Minibinder design against a Mycoplasmopsis DnaJ C-terminal domain-containing protein

The surface covered by the binder was a largely hydrophobic patch, built from short helices, a strand and neighbouring loops, with charged and polar residues around its rim. It belonged to a DnaJ C-terminal domain-containing protein from Mycoplasmopsis. All structures and binding effects here, however plausible, were computed and not measured.

Target sequence, possibly one domain of the protein: MEENKFFKRDGMDLYLDYPVSVFDIMQEKEVLVPGPYGEFKIKLSKNYESGQIIKIIGKGIKSKYGSGDLKLLLKFIIPDIYLEKKLKRS

Starting minibinder, 93 residues: SAEKKVRKIVKKIFKSFEADVDKFEKAFKAIRGKSPKARKKLFRRLEKEAEKYIKKLEKLAKKNKNNKKARRQIKNAIKLIRIAVRQYKALLQ

Predicted complex (target, then binder):
């Protein structure tokens, strides 16, 4: 069971723990990010660091006065190893 | 530019490293259930290849010591290779 994809709220801003393949970082792939109103794409950079917060402007909570931001806390993983550990605990 | 040249070298190193990882993963799967010594020997081969790439990157950083952006890109590349190797090491447990 994956429990790492949920939003934590700070006013209009949202925080999301975002596990990402270290190989997708190396390749600078486009990846899908869940938002409160649907998924959207971002392009990865090999200059990102594990533990870095990436701010996605306007992808937080919306109101009539504007939108907050979505802040991703990156965690670099190898998907097969990461998924194997998650399945063992479920 | 020097930054563009560094970017190309890093990309080539990543391609080579990813190929070595693919070979390691296939070999590691093939010997699952074999002795821990055989699994450690496979991992040491990956580790040795990774150290070759890291040494290349360290030389490249010295050639670009006066270029902050190039040095940062190279340091990040080294970190990425080391993160991957550490996670594969965990498979030995």
């Amino acid at each position: 069971m994956e429990e790492n994809k949920f939003f934590k709220r700070d006013g209009m801003d949202l925080y999301l723990d975002y596990p990402v393949s270290v190989f997708d970082i190396m390749q600078e792939k486009e990846v899908l990010v869940p938002g409160p109103y649907g998924e959207f794409k971002i392009k990865l950079s090999k200059n990102y660091e594990s533990g870095q917060i990436i701010k996605i402007i306007g992808k937080g909570i919306k109101s009539k006065y504007g939108s907050g931001d979505l802040k991703l806390l990156l965690k670099f993983i190898i998907p097969d190893i990461y998924l194997e550990k998650k399945l063992k605990r479920s | 530019s020097a930054e563009k040249k560094v970017r190309k070298i890093v990309k080539k190193i990543f391609k080579s490293f990813e190929a070595d990882v693919d070979k390691f993963e296939k070999a590691f799967k093939a010997i699952r259930g074999k002795s821990p010594k055989a699994r450690k020997k496979l991992f040491r081969r990956l580790e040795k290849e990774a150290e070759k790439y890291i040494k290349k990157l360290e030389k490249l950083a010295k050639k670009n010591k006066n270029n902050k952006k190039a040095r940062r890109q190279i340091k990040n590349a080294i970190k990425l290779i080391r993160i991957a190797v550490r996670q594969y090491k965990a498979l030995l447990q």

In the starting model, binder helix 1 laid F14 and F17 against target M26, V21 against target F23, and E18 against target F23 and Q27. From binder helix 3, L80 sat among target V22, I25, M26 and F76, while Q87 hydrogen-bonded to the backbone of target F76 and I78. Each candidate was made by mutating the incumbent, meaning the best binder so far.

The first candidate combined Q73D and K79R, both on helix 3, and the prediction was a setback. D73 formed a salt bridge with target K46, which the glutamine had only grazed. R79 exchanged the lysine's salt bridge to target E49 for hydrogen bonds to the backbone of target K46 and Y48. The pose shifted, with binder F14 reaching target F23 and binder F17 leaving target M26. That rearrangement may have outweighed the new polar contacts, and the starting design stayed.

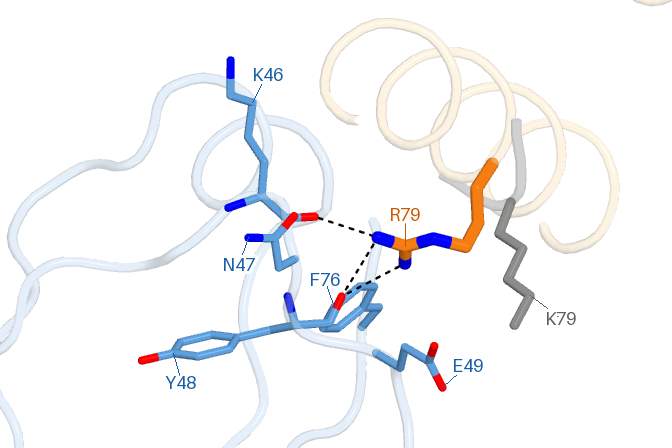
K79R near target K46, Y48 and E49, with the old side chain in gray, the new one in orange and target residues in blue. Dashes in these pictures mark polar contacts in a single prediction; some don't hold up in repeat predictions, and the text doesn't count them.

K29R with K79R amounted to a large downgrade in predicted binding. The complex could not be modelled reliably. Binder K29, on helix 1, had made no lasting contact, and both mutations preserved a positive charge, so the old contacts did not explain a loss of this size.

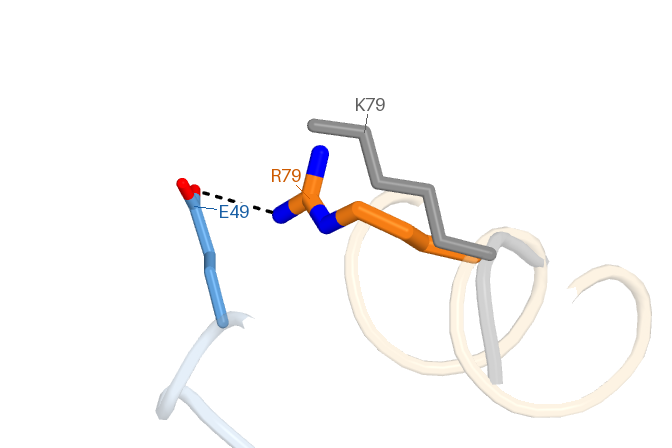
K79R beside target E49.

For F14M, F17L, L80A and I81K together, the computed consequence for complex formation was a heavy loss. No dependable pose emerged. Binder F14, F17 and L80 had surrounded target M26, which binder I81 only brushed. Removing both rings and cutting the leucine back to a methyl group probably hollowed out the hydrophobic centre, though no single mutation could be blamed.

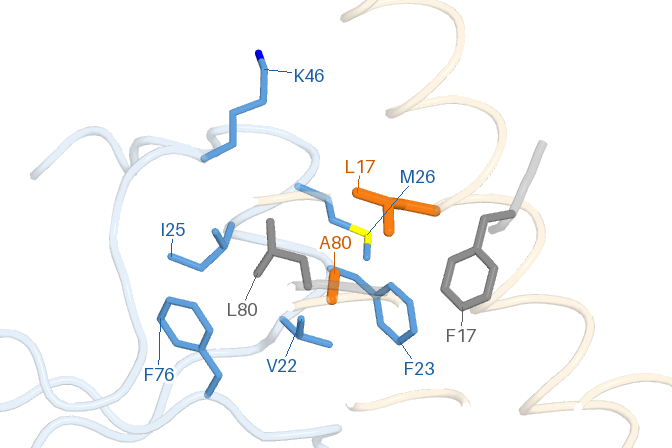
L80A and F17L laid onto the earlier pose, with target V22, F23, I25, M26 and F76.

The set F17Y, E18A, K79Y and Q87D greatly weakened predicted binding, leaving the binder's placement uncertain. It removed the groups that had hydrogen-bonded to target Q27 and paired with target E49. At binder position 87, aspartate was shorter than glutamine and lacked its hydrogen-bond donor, so it was probably a poor partner for the target backbone.

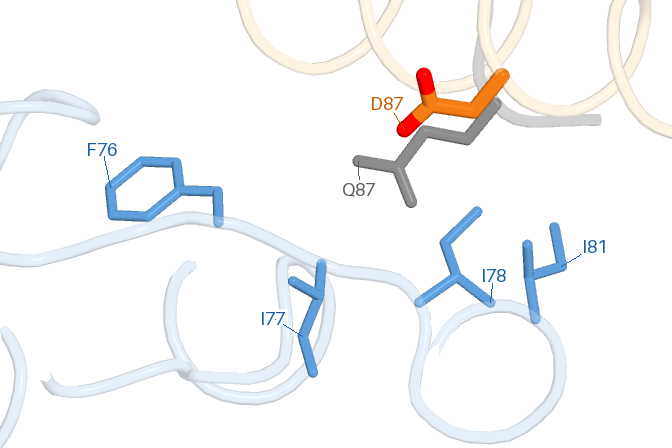
Q87D laid onto the earlier pose, beside target F76, I77 and I78.

With F14Y, E18D, N76Y and L80Q, expected affinity declined steeply from the incumbent. There was no trustworthy complex to inspect. Judging from the earlier pose, L80Q would have buried a polar amide among target V22, I25 and F76, and N76Y would have put a bulky ring against target N47. Either could have hurt, as could the two helix 1 mutations.

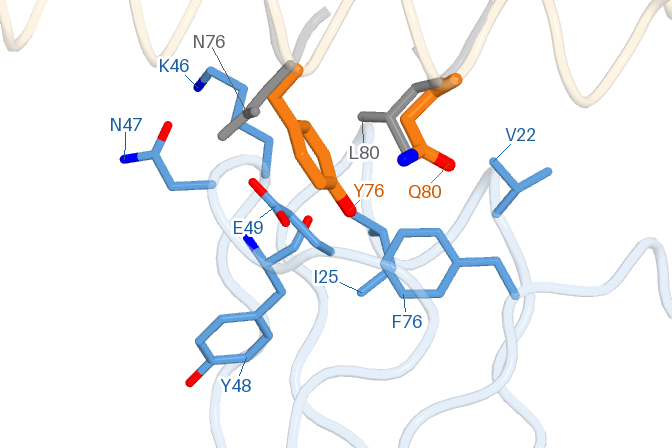
L80Q and N76Y laid onto the earlier pose, with target V22, I25, N47 and F76.

The candidate carrying F17V, R32F, Q87E and L91R was, in sum, a severe predicted setback. It settled into no clear binding mode. Binder R32 had formed a salt bridge with target E84, which phenylalanine could not do, and valine offered target M26 less surface. The other two mutations placed charges where the binder had rested on target I77, I78 and I81, a likely mismatch.

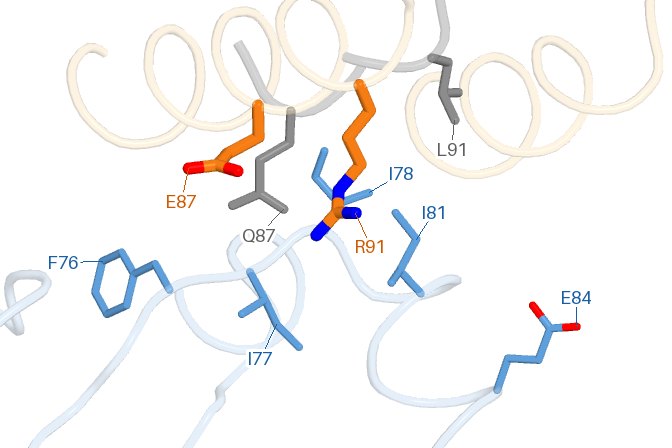
Q87E and L91R near target F76, I77, I78, I81 and E84.

K4A, N67S, I74A and K79R together amounted to an upgrade in predicted binding, and this candidate became the incumbent. Binder positions 4, 67 and 74 had no persistent contact before or after. R79 gave up target E49 and hydrogen-bonded to the backbone of target Y48. Elsewhere, binder E25 left the like-charged target D80 for a salt bridge with target R89, while binder Y88 lost touch with target I81. Since K79R had also appeared in two losing candidates, its effect may have depended on its companions, or the gain may have come from outside the interface.

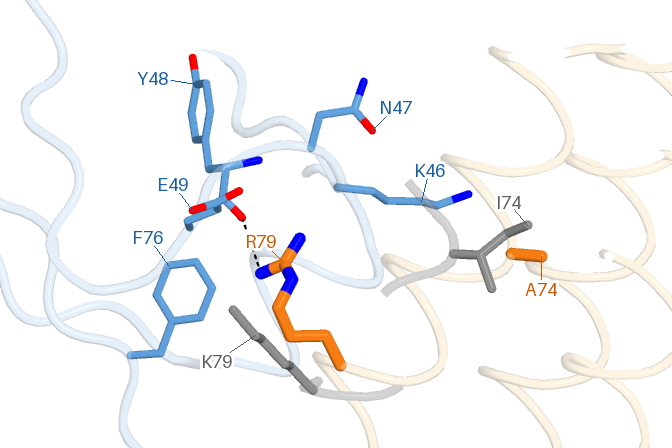
K79R and I74A, shown with target K46, N47, Y48 and E49.

For E18F and K29R, both on helix 1, the computed consequence was a gain, and both were carried forward. F18 gave up the glutamate's hydrogen bond to target Q27 and its contact with target R89, but lay across target F23, M26 and Q27, plausibly enlarging the hydrophobic centre. K29, which in the incumbent touched target I81 and Y82, became an arginine paired with target D80. Binder E25 lost its bridge to target R89. The credit could not be divided between the mutations. The new incumbent held both K29R and K79R, the pair that had fared so badly on the starting design, so context evidently mattered.

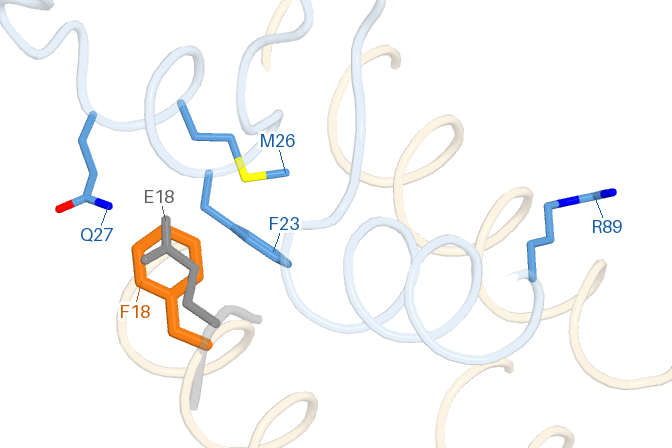
E18F with target F23, M26, Q27 and R89.

F14I, F17M, F18I and R79W sharply weakened modelled binding, and no convincing pose remained. The three binder phenylalanines had all leaned on target M26. Their replacements were still hydrophobic, which hinted that ring shape mattered, as it often does beside methionine. However, tryptophan also removed the guanidinium group that had bonded to the backbone of target K46 and Y48.

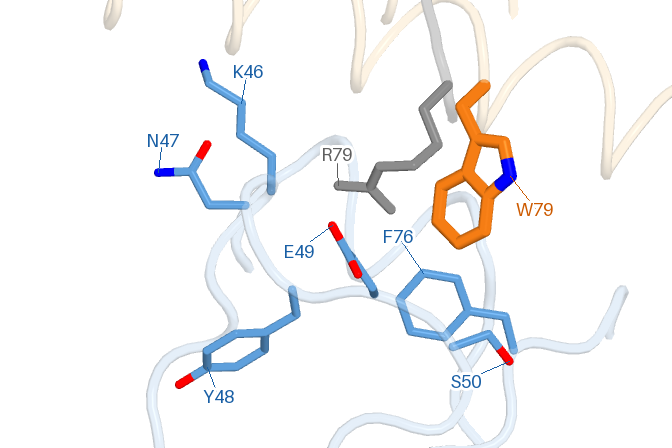
R79W near target K46, N47, Y48, E49 and S50.

With F18M, R29K, Y88G and L91M, predicted affinity fell far below the incumbent's. The binder could not be placed with confidence. Its Y88 had covered target F23, I78 and I81, and glycine would have removed that cover while loosening helix 3. The other mutations were chemically milder, but each also altered a contacting residue.

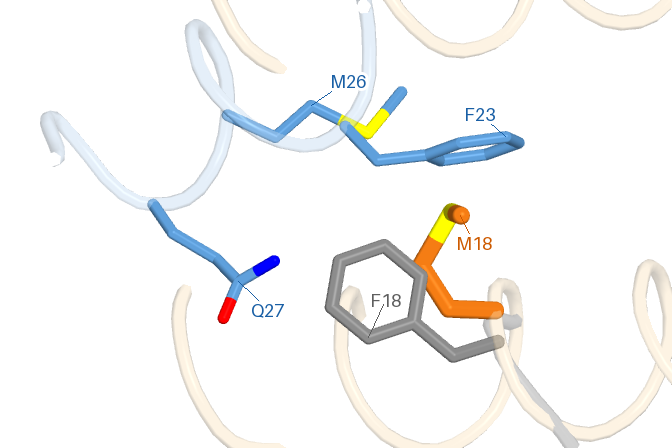
F18M laid onto the earlier pose, with target F23, M26 and Q27.

The computed verdict on F14M with A84L was a major setback. Binder A84 had sat just within reach of target V22, F23, M26 and I78, and what looked like spare room may have been too tight for leucine. Without a reliable pose, this could not be separated from the loss of the F14 ring against target M26 and K46.

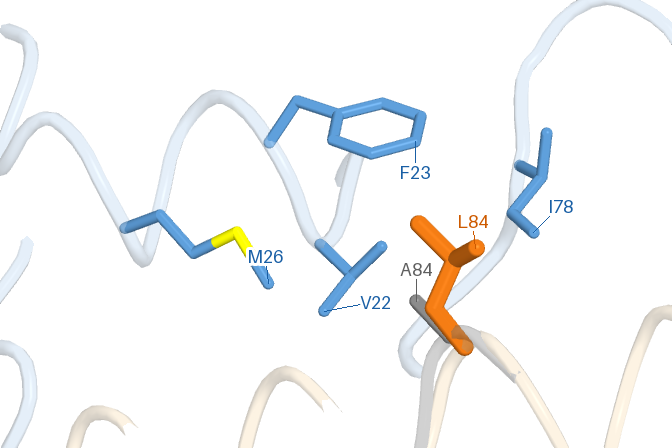
A84L laid onto the earlier pose, among target V22, F23, M26 and I78.

K37A with Q87L counted as a neutral change for predicted binding, and the incumbent stayed. Binder position 37, on helix 2, was out of contact either way. L87 lost the hydrogen bonds to the backbone of target F76 and I78, but still nestled against target I77 and I78 and also reached target V22. Added nonpolar contact seemed to compensate for the lost bonds.

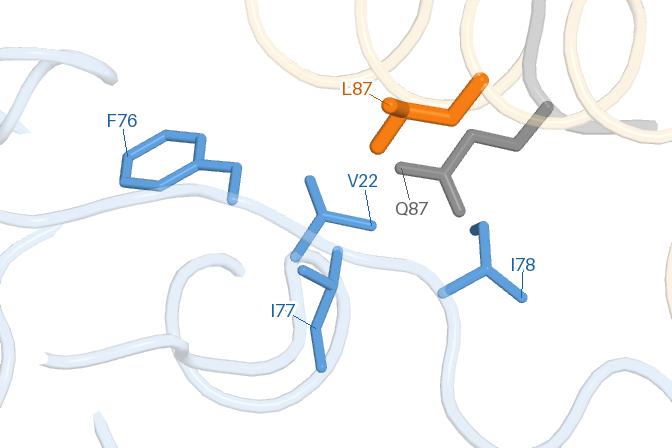
Q87L with target V22, F76, I77 and I78.

For E25R and R32Y, the predicted effect on complex formation was a loss. Binder E25 had sat near the like charge of target D80, and R25 turned that repulsion into a salt bridge. Binder position 32, in a loop, held no stable contact as either residue. These contacts did not explain the decline, although binder R29 already paired with target D80 and another arginine may have had little to add.

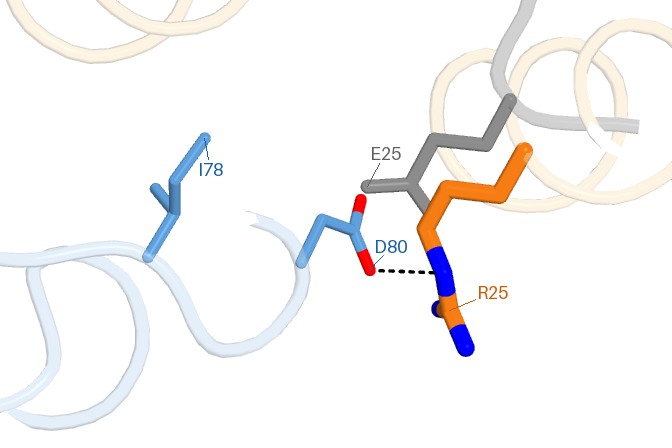
E25R near target I78 and D80.

V21A with N76M weakened computed binding severely, leaving the complex poorly defined. Alanine would have reduced the contact with target F23. Binder N76 had rested against target K46 and hydrogen-bonded to target N47, a polar role that methionine could hardly fill. Either mutation might have been responsible.

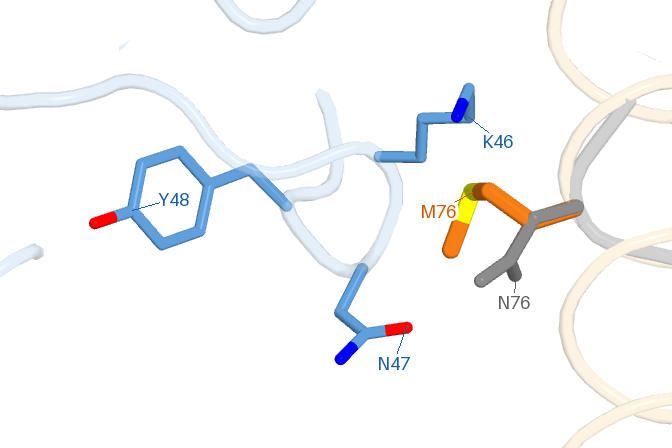
N76M laid onto the earlier pose, beside target K46, N47 and Y48.

With N64Y and Q87E, expected affinity declined from the incumbent. Binder position 64 stayed out of the interface. E87 still touched target I78 but lost target I77 and the backbone hydrogen bonds, and binder R7 lost its salt bridge to target E28. Glutamate could neither donate to a backbone carbonyl, as glutamine could, nor offer leucine's nonpolar surface, which probably accounted for the difference.

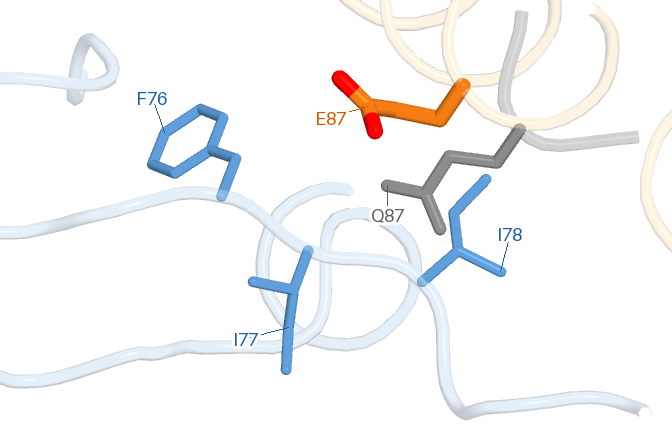
Q87E beside target F76, I77 and I78.

F14M with F18K was, in short, a large predicted setback. No credible pose was found. Two rings that had lain on target M26 were gone, and lysine would have brought a charge next to target F23. Every candidate containing F14M had fared badly, but it was never tested alone.

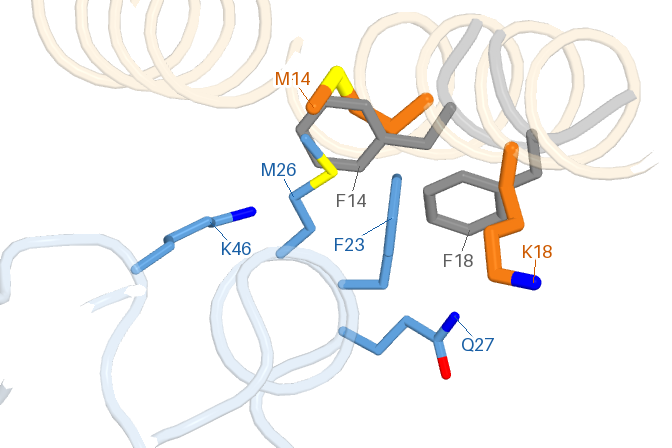
F18K and F14M with target F23, M26, Q27 and K46.

R7K with L80Y amounted to a steep downgrade in modelled binding, with no well-defined complex. Lysine kept the charge that binder R7 had presented to target E28, so suspicion fell mainly on the tyrosine, probably too large for the pocket formed by target V22, I25, M26, K46 and F76. Alanine and glutamine at this position had also accompanied large losses, consistent with a close fit for leucine.

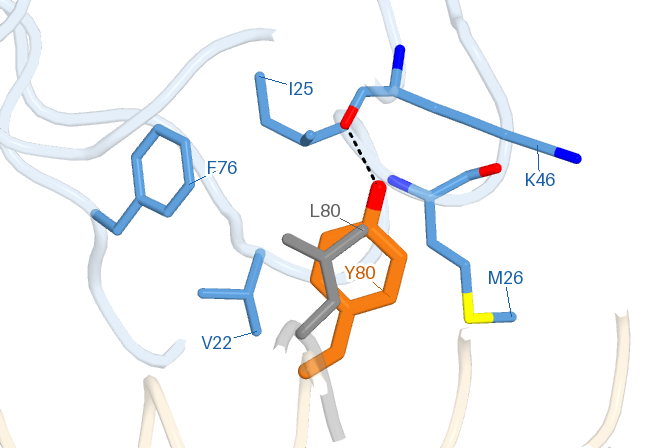
L80Y among target V22, I25, M26, K46 and F76.

For E25T and R79F, the computed consequence was a large loss, and the binding geometry was unresolved. Threonine removed a negative charge near target D80, which did not look harmful in itself. Phenylalanine could not reproduce the arginine's hydrogen bonds to the backbone of target K46 and Y48, making it the likelier cause, though not an isolated one.

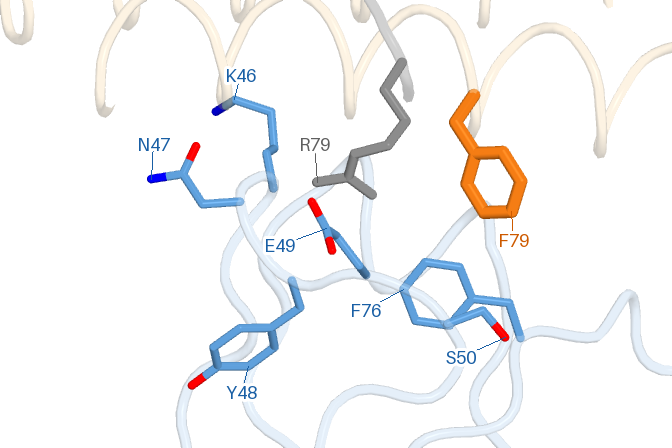
R79F near target K46, N47, Y48, E49 and F76.

The best design overall carried K4A, E18F, K29R, N67S, I74A and K79R. It was predicted to bind far better than the starting design, and its interface was modelled with confidence.

Final sequence: SAEAKVRKIVKKIFKSFFADVDKFEKAFRAIRGKSPKARKKLFRRLEKEAEKYIKKLEKLAKKNKNSKKARRQAKNAIRLIRIAVRQYKALLQ

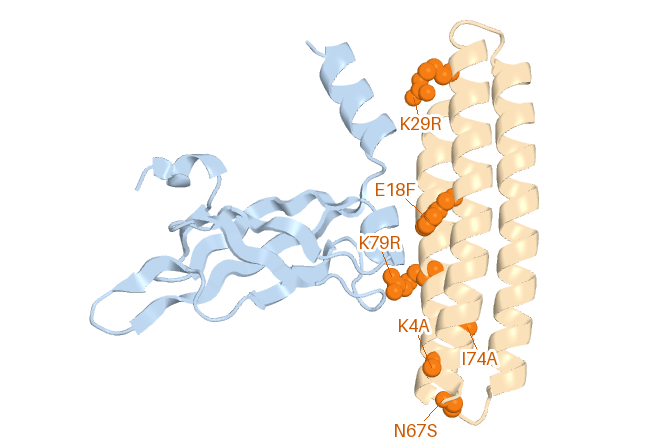
The whole final complex, with the target in pale blue, the binder in pale orange and side chains that differ from the start as orange spheres.

Taken together, the predictions favored a closely fitted hydrophobic centre over target F23 and M26. On binder helix 1, that meant phenylalanines at 14, 17 and 18 and valine at 21. On helix 3, it meant leucine at 80, a small residue at 84, I83 against target F76, and Y88 and L91 over target I81. Most of these preferences were inferred from contacts and from mutations made in groups.

At the rim, the predictions favored binder N76 and R79 for hydrogen bonding to the target loop from K46 to Y48, with binder R7 and R29 facing target E28 and D80. Binder position 87 accepted either glutamine for backbone hydrogen bonds or leucine for packing. The changes that accompanied predicted losses, and so looked best avoided, were acidic residues at 87, aromatic residues at 79, smaller, larger or polar residues at 80, and removal of the rings around target M26. An added salt bridge at the rim did not by itself guarantee a predicted gain.